Changing an antibody's interface with RHINO

The target was RHINO, from the melanogaster subgroup: GSTKPFGVNRGLDLDKILHCYQMNDDLFMFVTWKGCSSIDAVHINDIKEAYPLQIIKYFESLRIIVPKGSGSGSGSGS

The starting antibody Fv, numbered sequentially along its heavy (H:) and light (L:) chains, was: VH: DVQLQESGPGLVKPSQSLSLTCSVTGYSITSGDYWSWIRQFPGNKLEWMGYISYKGSTNFNPSLKSRFSITRDTSKNQFFLKLNSVTTEDTATYYCTRLETSSILLDFWGQGTSVTVSS VL: DIQLTQTTSSLSASLGDRVTISCRASQDISKILNWYQQKPDGTVKLLIYYASSLQSGVPSRFTASGSGRDYSLAISNLEQEDIATYFCQQMVQEPTTFGGGTKLEIK

Predicted structure:
Amino acid sequence: GSTKPFGVNRGLDLDKILHCYQMNDDLFMFVTWKGCSSIDAVHINDIKEAYPLQIIKYFESLRIIVPKGSGSGSGSGS
Amino acid sequence: DVQLQESGPGLVKPSQSLSLTCSVTGYSITSGDYWSWIRQFPGNKLEWMGYISYKGSTNFNPSLKSRFSITRDTSKNQFFLKLNSVTTEDTATYYCTRLETSSILLDFWGQGTSVTVSS
Amino acid sequence: DIQLTQTTSSLSASLGDRVTISCRASQDISKILNWYQQKPDGTVKLLIYYASSLQSGVPSRFTASGSGRDYSLAISNLEQEDIATYFCQQMVQEPTTFGGGTKLEIK
Repeated sequence: GSTKPFGVNRGLDLDKILHCYQMNDDLFMFVTWKGCSSIDAVHINDIKEAYPLQIIKYFESLRIIVPKGSGSGSGSGS
Repeated sequence: DVQLQESGPGLVKPSQSLSLTCSVTGYSITSGDYWSWIRQFPGNKLEWMGYISYKGSTNFNPSLKSRFSITRDTSKNQFFLKLNSVTTEDTATYYCTRLETSSILLDFWGQGTSVTVSS
Repeated sequence: DIQLTQTTSSLSASLGDRVTISCRASQDISKILNWYQQKPDGTVKLLIYYASSLQSGVPSRFTASGSGRDYSLAISNLEQEDIATYFCQQMVQEPTTFGGGTKLEIK
């Protein structure tokens, strides 16, 4: 693994949520940080308490139809 | 230091099953991460085959259909692939890898093991 | 599935040269693209993640950039140890897919 800080361990404020990626029971967000050009993958549980509004706005931007049968579940083009 | 090592037969006859073992040292496969198989065909093409998570859940490339499974033995810190009904098209070098979940990166790869499917 | 195309399948260069390896995705992958080095003995290591971030332990002469569908890996001051095949990989959706590889040889 990397020895550099990454994800929430960078100690930086969240900039943007680019898209989400689901792996079985784990949901990840690809994000950027203020003052940093790097992209990180972070588990939603690591950011949902600090950034609930930004997560909500991300999912609202996907125009997800909540009823069953929708083919959309993420913003990454899956 | 996390290390992965593949083992198993190098030659399998068509219609038989291929079984390979990945032995992991330096990190418990139940402590985290997703434990993956990737194969490389002659001509360099790489194909992700699937993973087994630290919780034991699996997901597979649809291209393998129902022929493929991944299991594990947590007491030996090993995970396994089984590919049924092999053909010559399954001839490849097989790698086990760690998909590290704090970054979703394939950060450690085994050395790879060559498997030929031939009569 | 997202296809990644590395149009150059092999390159020859001299020690000390700079080379650039290209990777084009079939759709926008939002910089979720990684680069791997496969040595002649078959061993593989991660070099660059998410378009431009250098993995720990990788020499700074490796750099990378790109956005949208178009990505590149650059290697400066080529050394003998850089003889390898280089693969790009998208990690934006399952199944993760790889480019066909670019083999680098040193004259």

Every structure and every effect of a change described here came from computational prediction, not measurement.

Candidate 1. H:Y51N with L:Y50Q was predicted to make binding weaker. In CDR-H2, H:Y51 had rested against the target's M23 and N24 (target residues carry no prefix) and hydrogen-bonded to N24; the short asparagine only grazed M23. In CDR-L2, glutamine kept I39 but lost F30. Giving up two aromatic rings probably cost packing, and the starting design remained the template.

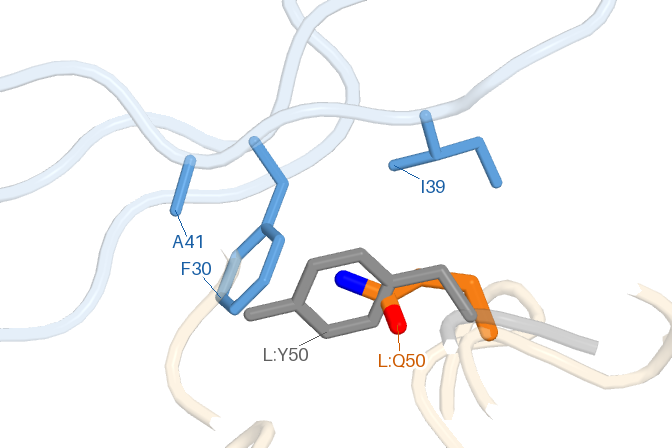
L:Y50Q beside target F30, I39 and A41, with the old side chain gray, the new one orange and the target's residues blue. These views use one predicted model apiece and draw its polar contacts as dashes; some don't hold up in repeat predictions, and the text doesn't count them.

Candidate 2. Following H:I104T and L:S53R, the binder was expected to hold the target less tightly. H:I104, in CDR-H3, had nestled among Y21, F28, F30 and A41, whereas threonine retained only F30. The pose shifted, and the arginine reached I39 and the backbone of S37. Those gains apparently could not repay a small polar residue in a hydrophobic patch.

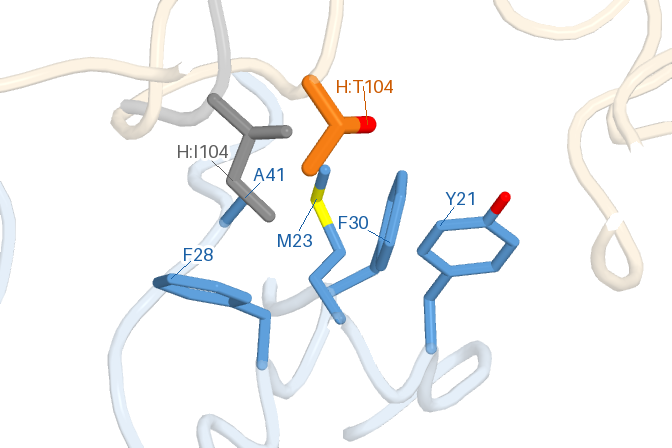
H:I104T with target Y21, M23, F28, F30 and A41.

Candidate 3. My guess, from the prediction, was that H:Y51D with H:T101V weakened binding. Valine in CDR-H3 met F28 just as threonine had. Aspartate, however, gave up the tyrosine's packing and hydrogen bond, and H:S57 lost its own bond to N24, making the aspartate the likelier culprit.

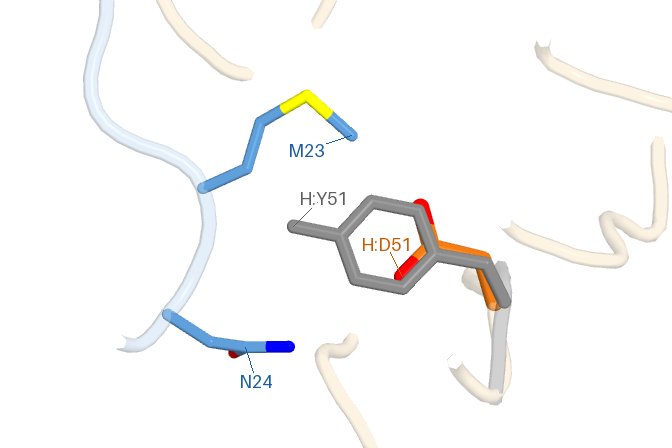
H:Y51D with target M23 and N24.

Candidate 4. H:S103T with L:I32W made predicted binding stronger, and this became the template. Threonine in CDR-H3 stayed at the fringe. In CDR-L1, tryptophan kept the isoleucine's contacts with H19 and F30 and added L18, plausibly because its broad ring covered more surface. Elsewhere, H:Y34 gained F28, H:Y51 moved its hydrogen bond to the N24 backbone, and an H:K55 salt bridge replaced H:Y54's bond to D26.

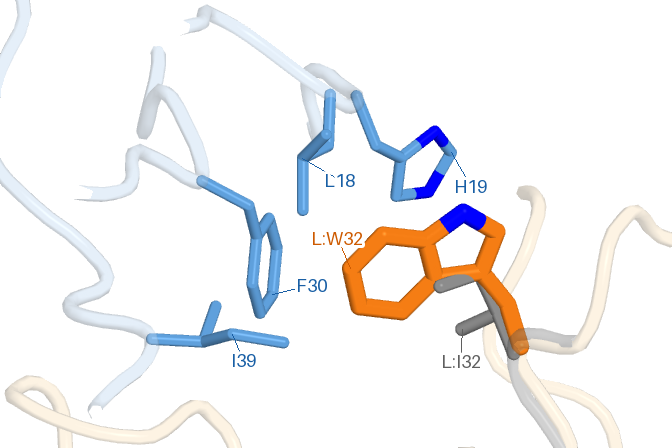
L:I32W with target L18, H19, F30 and I39, the old binder laid onto the new pose.

Candidate 5. Following H:Y51P and H:K55G, modelled binding was looser than the template's. Proline scarcely reached M23 and N24, and glycine erased the salt bridge to D26. Either loss could have mattered, as could putting a rigid residue and a very flexible one into CDR-H2.

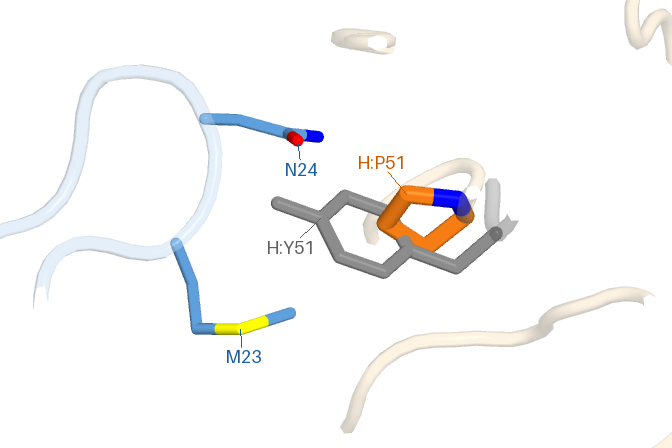
H:Y51P with target M23 and N24.

Candidate 6. I expected from the model that H:N59T with H:S102W weakened binding. Threonine largely let go of N24, which the asparagine had lain against. Tryptophan in CDR-H3 kept the serine's F6 contact and backbone bond to A41, and added G7. The contacts gave no clear explanation.

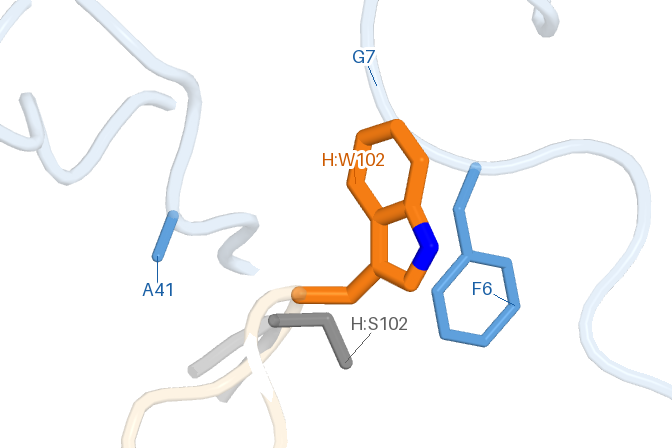
H:S102W with target F6, G7 and A41.

Candidate 7. H:I104F with L:Y50F made computed binding weaker. H:F104 added M23 to the isoleucine's partners, and L:F50 still met I39. Contacts alone did not account for this; perhaps a rigid ring sat awkwardly among the target's own aromatics.

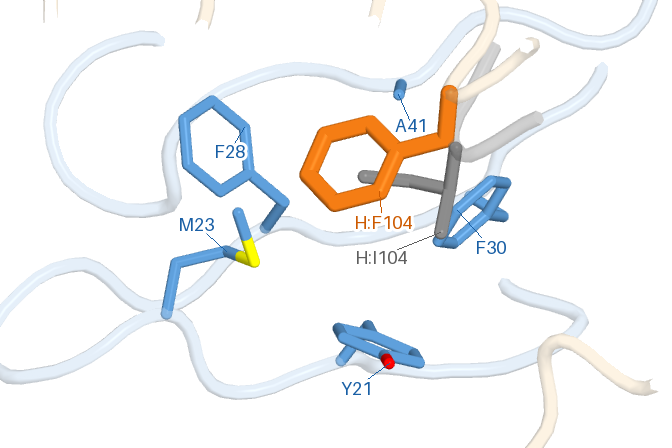
H:I104F with target Y21, M23, F28, F30 and A41.

Candidate 8. Following H:Y51W and L:V92A, the binder was predicted to bind far less tightly. Tryptophan kept M23 but lost the bond to the N24 backbone, and the H:K55 salt bridge disappeared. In CDR-L3, alanine lost the valine's backbone bond to H19. Since alanine has the same backbone atoms, the loop had probably moved.

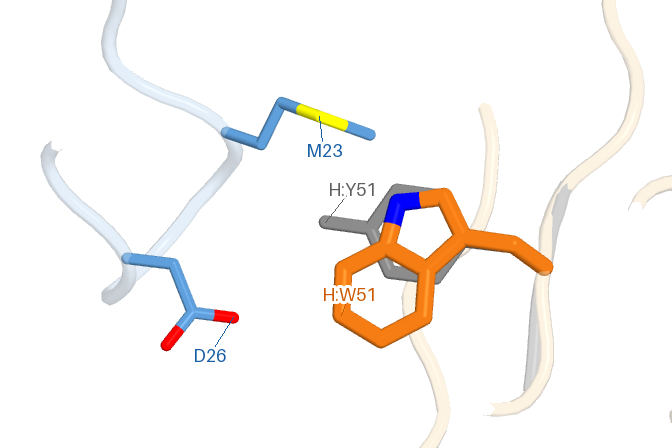
H:Y51W with target M23 and D26, the old binder laid onto the new pose.

Candidate 9. My reading of the prediction was that H:Y34S with L:Y50L greatly weakened binding. H:Y34, in CDR-H1, had covered M23 and F28 while hydrogen-bonding to D26. Serine kept a hydroxyl but seemingly lacked the reach for either job, and the H:K55 salt bridge also went. Leucine preserved the contact with I39.

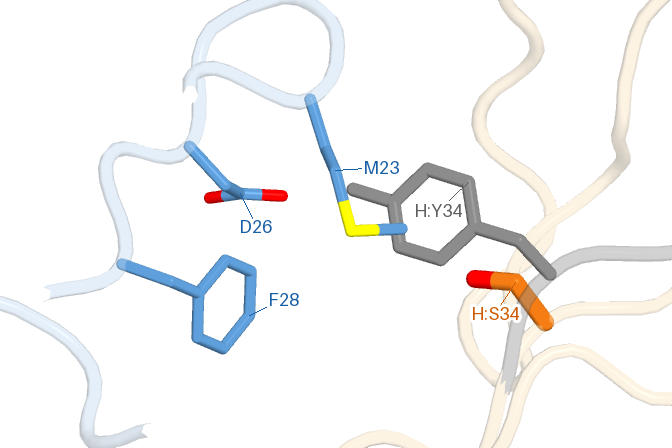
H:Y34S with target M23, D26 and F28.

Candidate 10. H:K55R with H:N59G made predicted binding essentially no different, so the template stayed. Arginine paired with D26 as lysine had, suggesting that either positive side chain served. Glycine dropped the asparagine's contact with N24 at no evident cost.

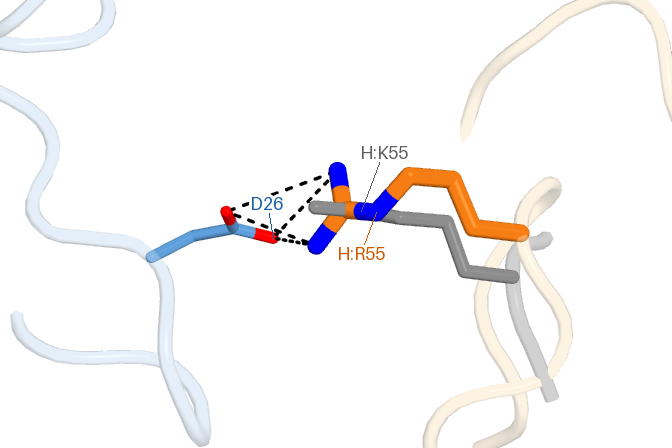
H:K55R with target D26.

Candidate 11. Following H:S102V and L:W32H, a far looser hold was expected. Valine preserved the serine's contacts with F6 and A41. Histidine kept only H19, abandoning L18 and F30, and L:M91 lost its backbone bond to H19. The smaller, more polar ring probably suited those hydrophobic neighbors poorly.

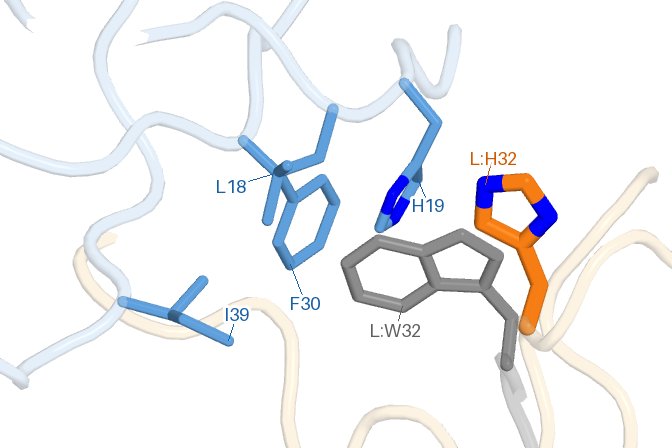
L:W32H with target L18, H19, F30 and I39.

Candidate 12. Going by the model, I guessed that H:Y51L with H:T103L left binding about unchanged. H:L51 lost the bond to N24 and most of the contact with M23, while H:L103 gained a hydrophobic partner in I39, which threonine had not reached. A gain may have offset a loss, but the template was kept.

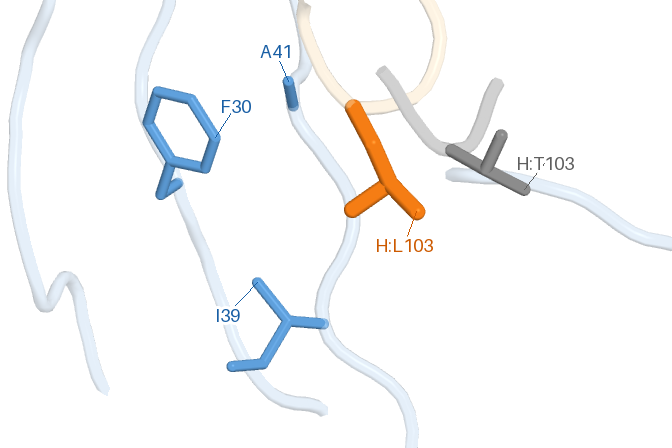
H:T103L with target F30, I39 and A41.

Candidate 13. L:Y50V with L:V92A was predicted to make binding weaker. The short valine only brushed I39, where tyrosine had made firm contact. Alanine again lost the backbone bond to H19, so both light-chain changes plausibly loosened the fit.

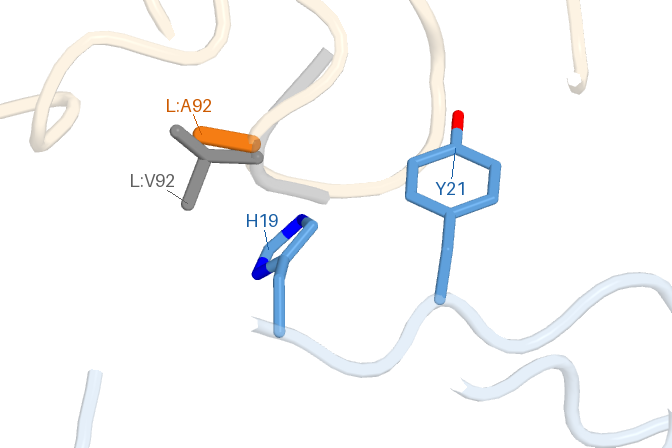
L:V92A with target H19 and Y21.

Candidate 14. Following H:S102T and H:I104L, the binder was expected to bind more tightly, and it became the template. Threonine preserved the contacts with F6 and A41. Leucine kept all the isoleucine's partners and added M23. Phenylalanine had done that too, so any benefit here probably lay in leucine's shape and flexibility.

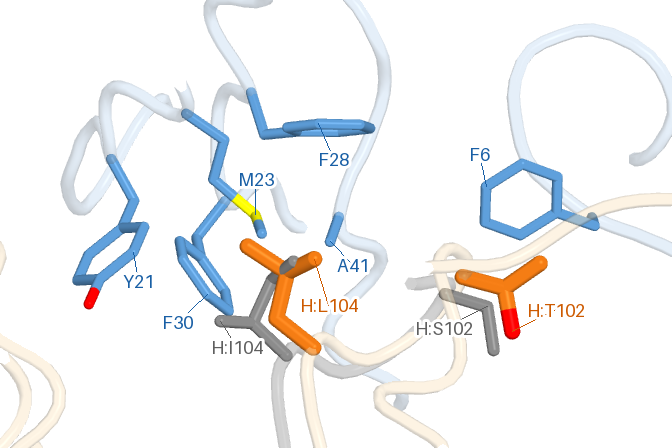
H:I104L and H:S102T with target F6, Y21, M23, F28, F30 and A41.

Candidate 15. The prediction led me to think that H:Y51F with H:L104F weakened binding sharply. Lacking the hydroxyl, H:F51 kept M23 but lost the bond to N24. H:F104 met the same residues as leucine, yet H:T101 lost F28 and the H:K55 salt bridge broke. The ring may have displaced neighboring loops.

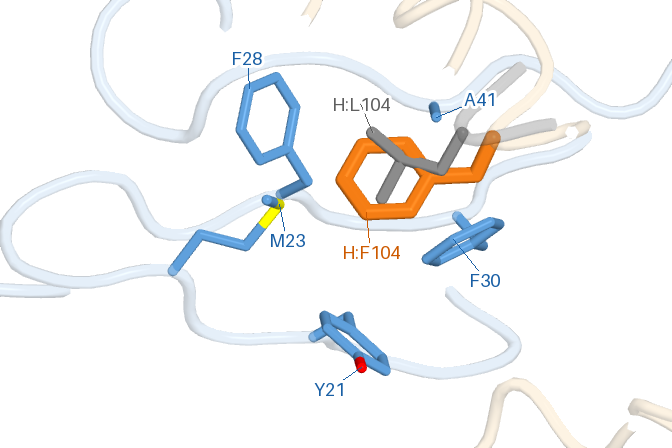
H:L104F with target Y21, M23, F28, F30 and A41.

Candidate 16. H:L99G with L:W32F made modelled binding much weaker. Glycine in CDR-H3 removed the leucine's contact with M23 and may have slackened the loop, since H:T101 lost F28. Phenylalanine still met L18, H19 and F30, although L:M91 lost its bond to H19, as it had with histidine at L:32.

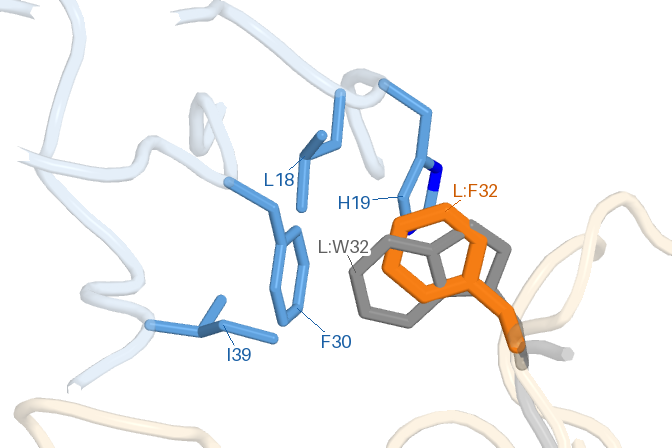
L:W32F with target L18, H19, F30 and I39.

Candidate 17. Following H:L99R and H:T101I, predicted binding was tighter, and this became the template. Arginine kept the leucine's contact with M23 while also lying against Y21 and hydrogen-bonding to it, a good use of a long chain with a polar tip. Isoleucine gave F28 a greasier partner than threonine, and L:M91 moved from Y21 to F30. Either change could have helped.

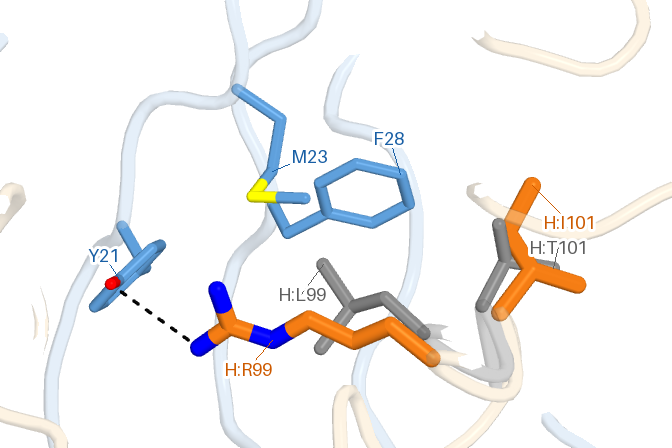
H:L99R and H:T101I with target Y21, M23 and F28.

Candidate 18. My model-based guess was that H:Y34G with H:T103S weakened binding. Serine stayed as peripheral as threonine, but glycine surrendered M23, F28 and D26. H:Y51 also lost its bond to N24, and H:R99 its packing with Y21, suggesting that the H:Y34 ring had supported its neighbors.

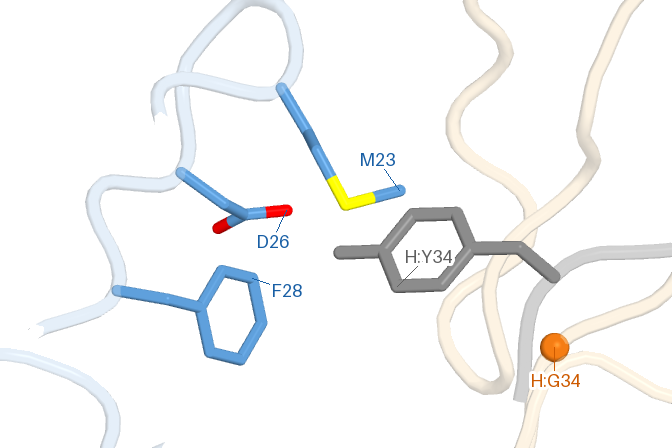
H:Y34G with target M23, D26 and F28.

The best design overall was candidate 17, carrying H:L99R, H:T101I, H:S102T, H:S103T, H:I104L and L:I32W. It had a confidently modelled interface and was predicted to bind far better than the start.

Its sequence was: VH: DVQLQESGPGLVKPSQSLSLTCSVTGYSITSGDYWSWIRQFPGNKLEWMGYISYKGSTNFNPSLKSRFSITRDTSKNQFFLKLNSVTTEDTATYYCTRREITTLLLDFWGQGTSVTVSS VL: DIQLTQTTSSLSASLGDRVTISCRASQDISKWLNWYQQKPDGTVKLLIYYASSLQSGVPSRFTASGSGRDYSLAISNLEQEDIATYFCQQMVQEPTTFGGGTKLEIK

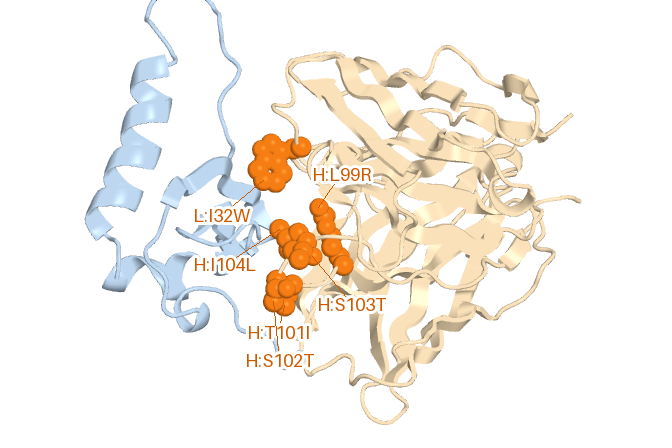
The whole final complex, with the target pale blue, the binder pale orange and the side chains that differ from the start as orange spheres.

Changes always came in pairs, so preferences at single positions remained inferences. The predictions favored covering the target's hydrophobic patch of Y21, M23, F28 and F30, with leucine at H:104, isoleucine at H:101 and an arginine at H:99 that also bonded to Y21. They favored tryptophan at L:32 across L18, H19 and F30, tyrosine at L:50 against I39, and a modest threonine at H:102 beside F6 and A41.

Along the polar edge, they favored tyrosines at H:34 and H:51, each packing against M23 while bonding to D26 and N24 respectively, and lysine or arginine at H:55 opposite D26. Backbone bonds from L:M91 and L:V92 to H19, and from H:T58 to N24, completed the fit. The things to avoid, by these predictions, were threonine or phenylalanine at H:104, smaller rings at L:32, alanine at L:92, tiny residues at H:34 or H:99, and most replacements for H:Y51.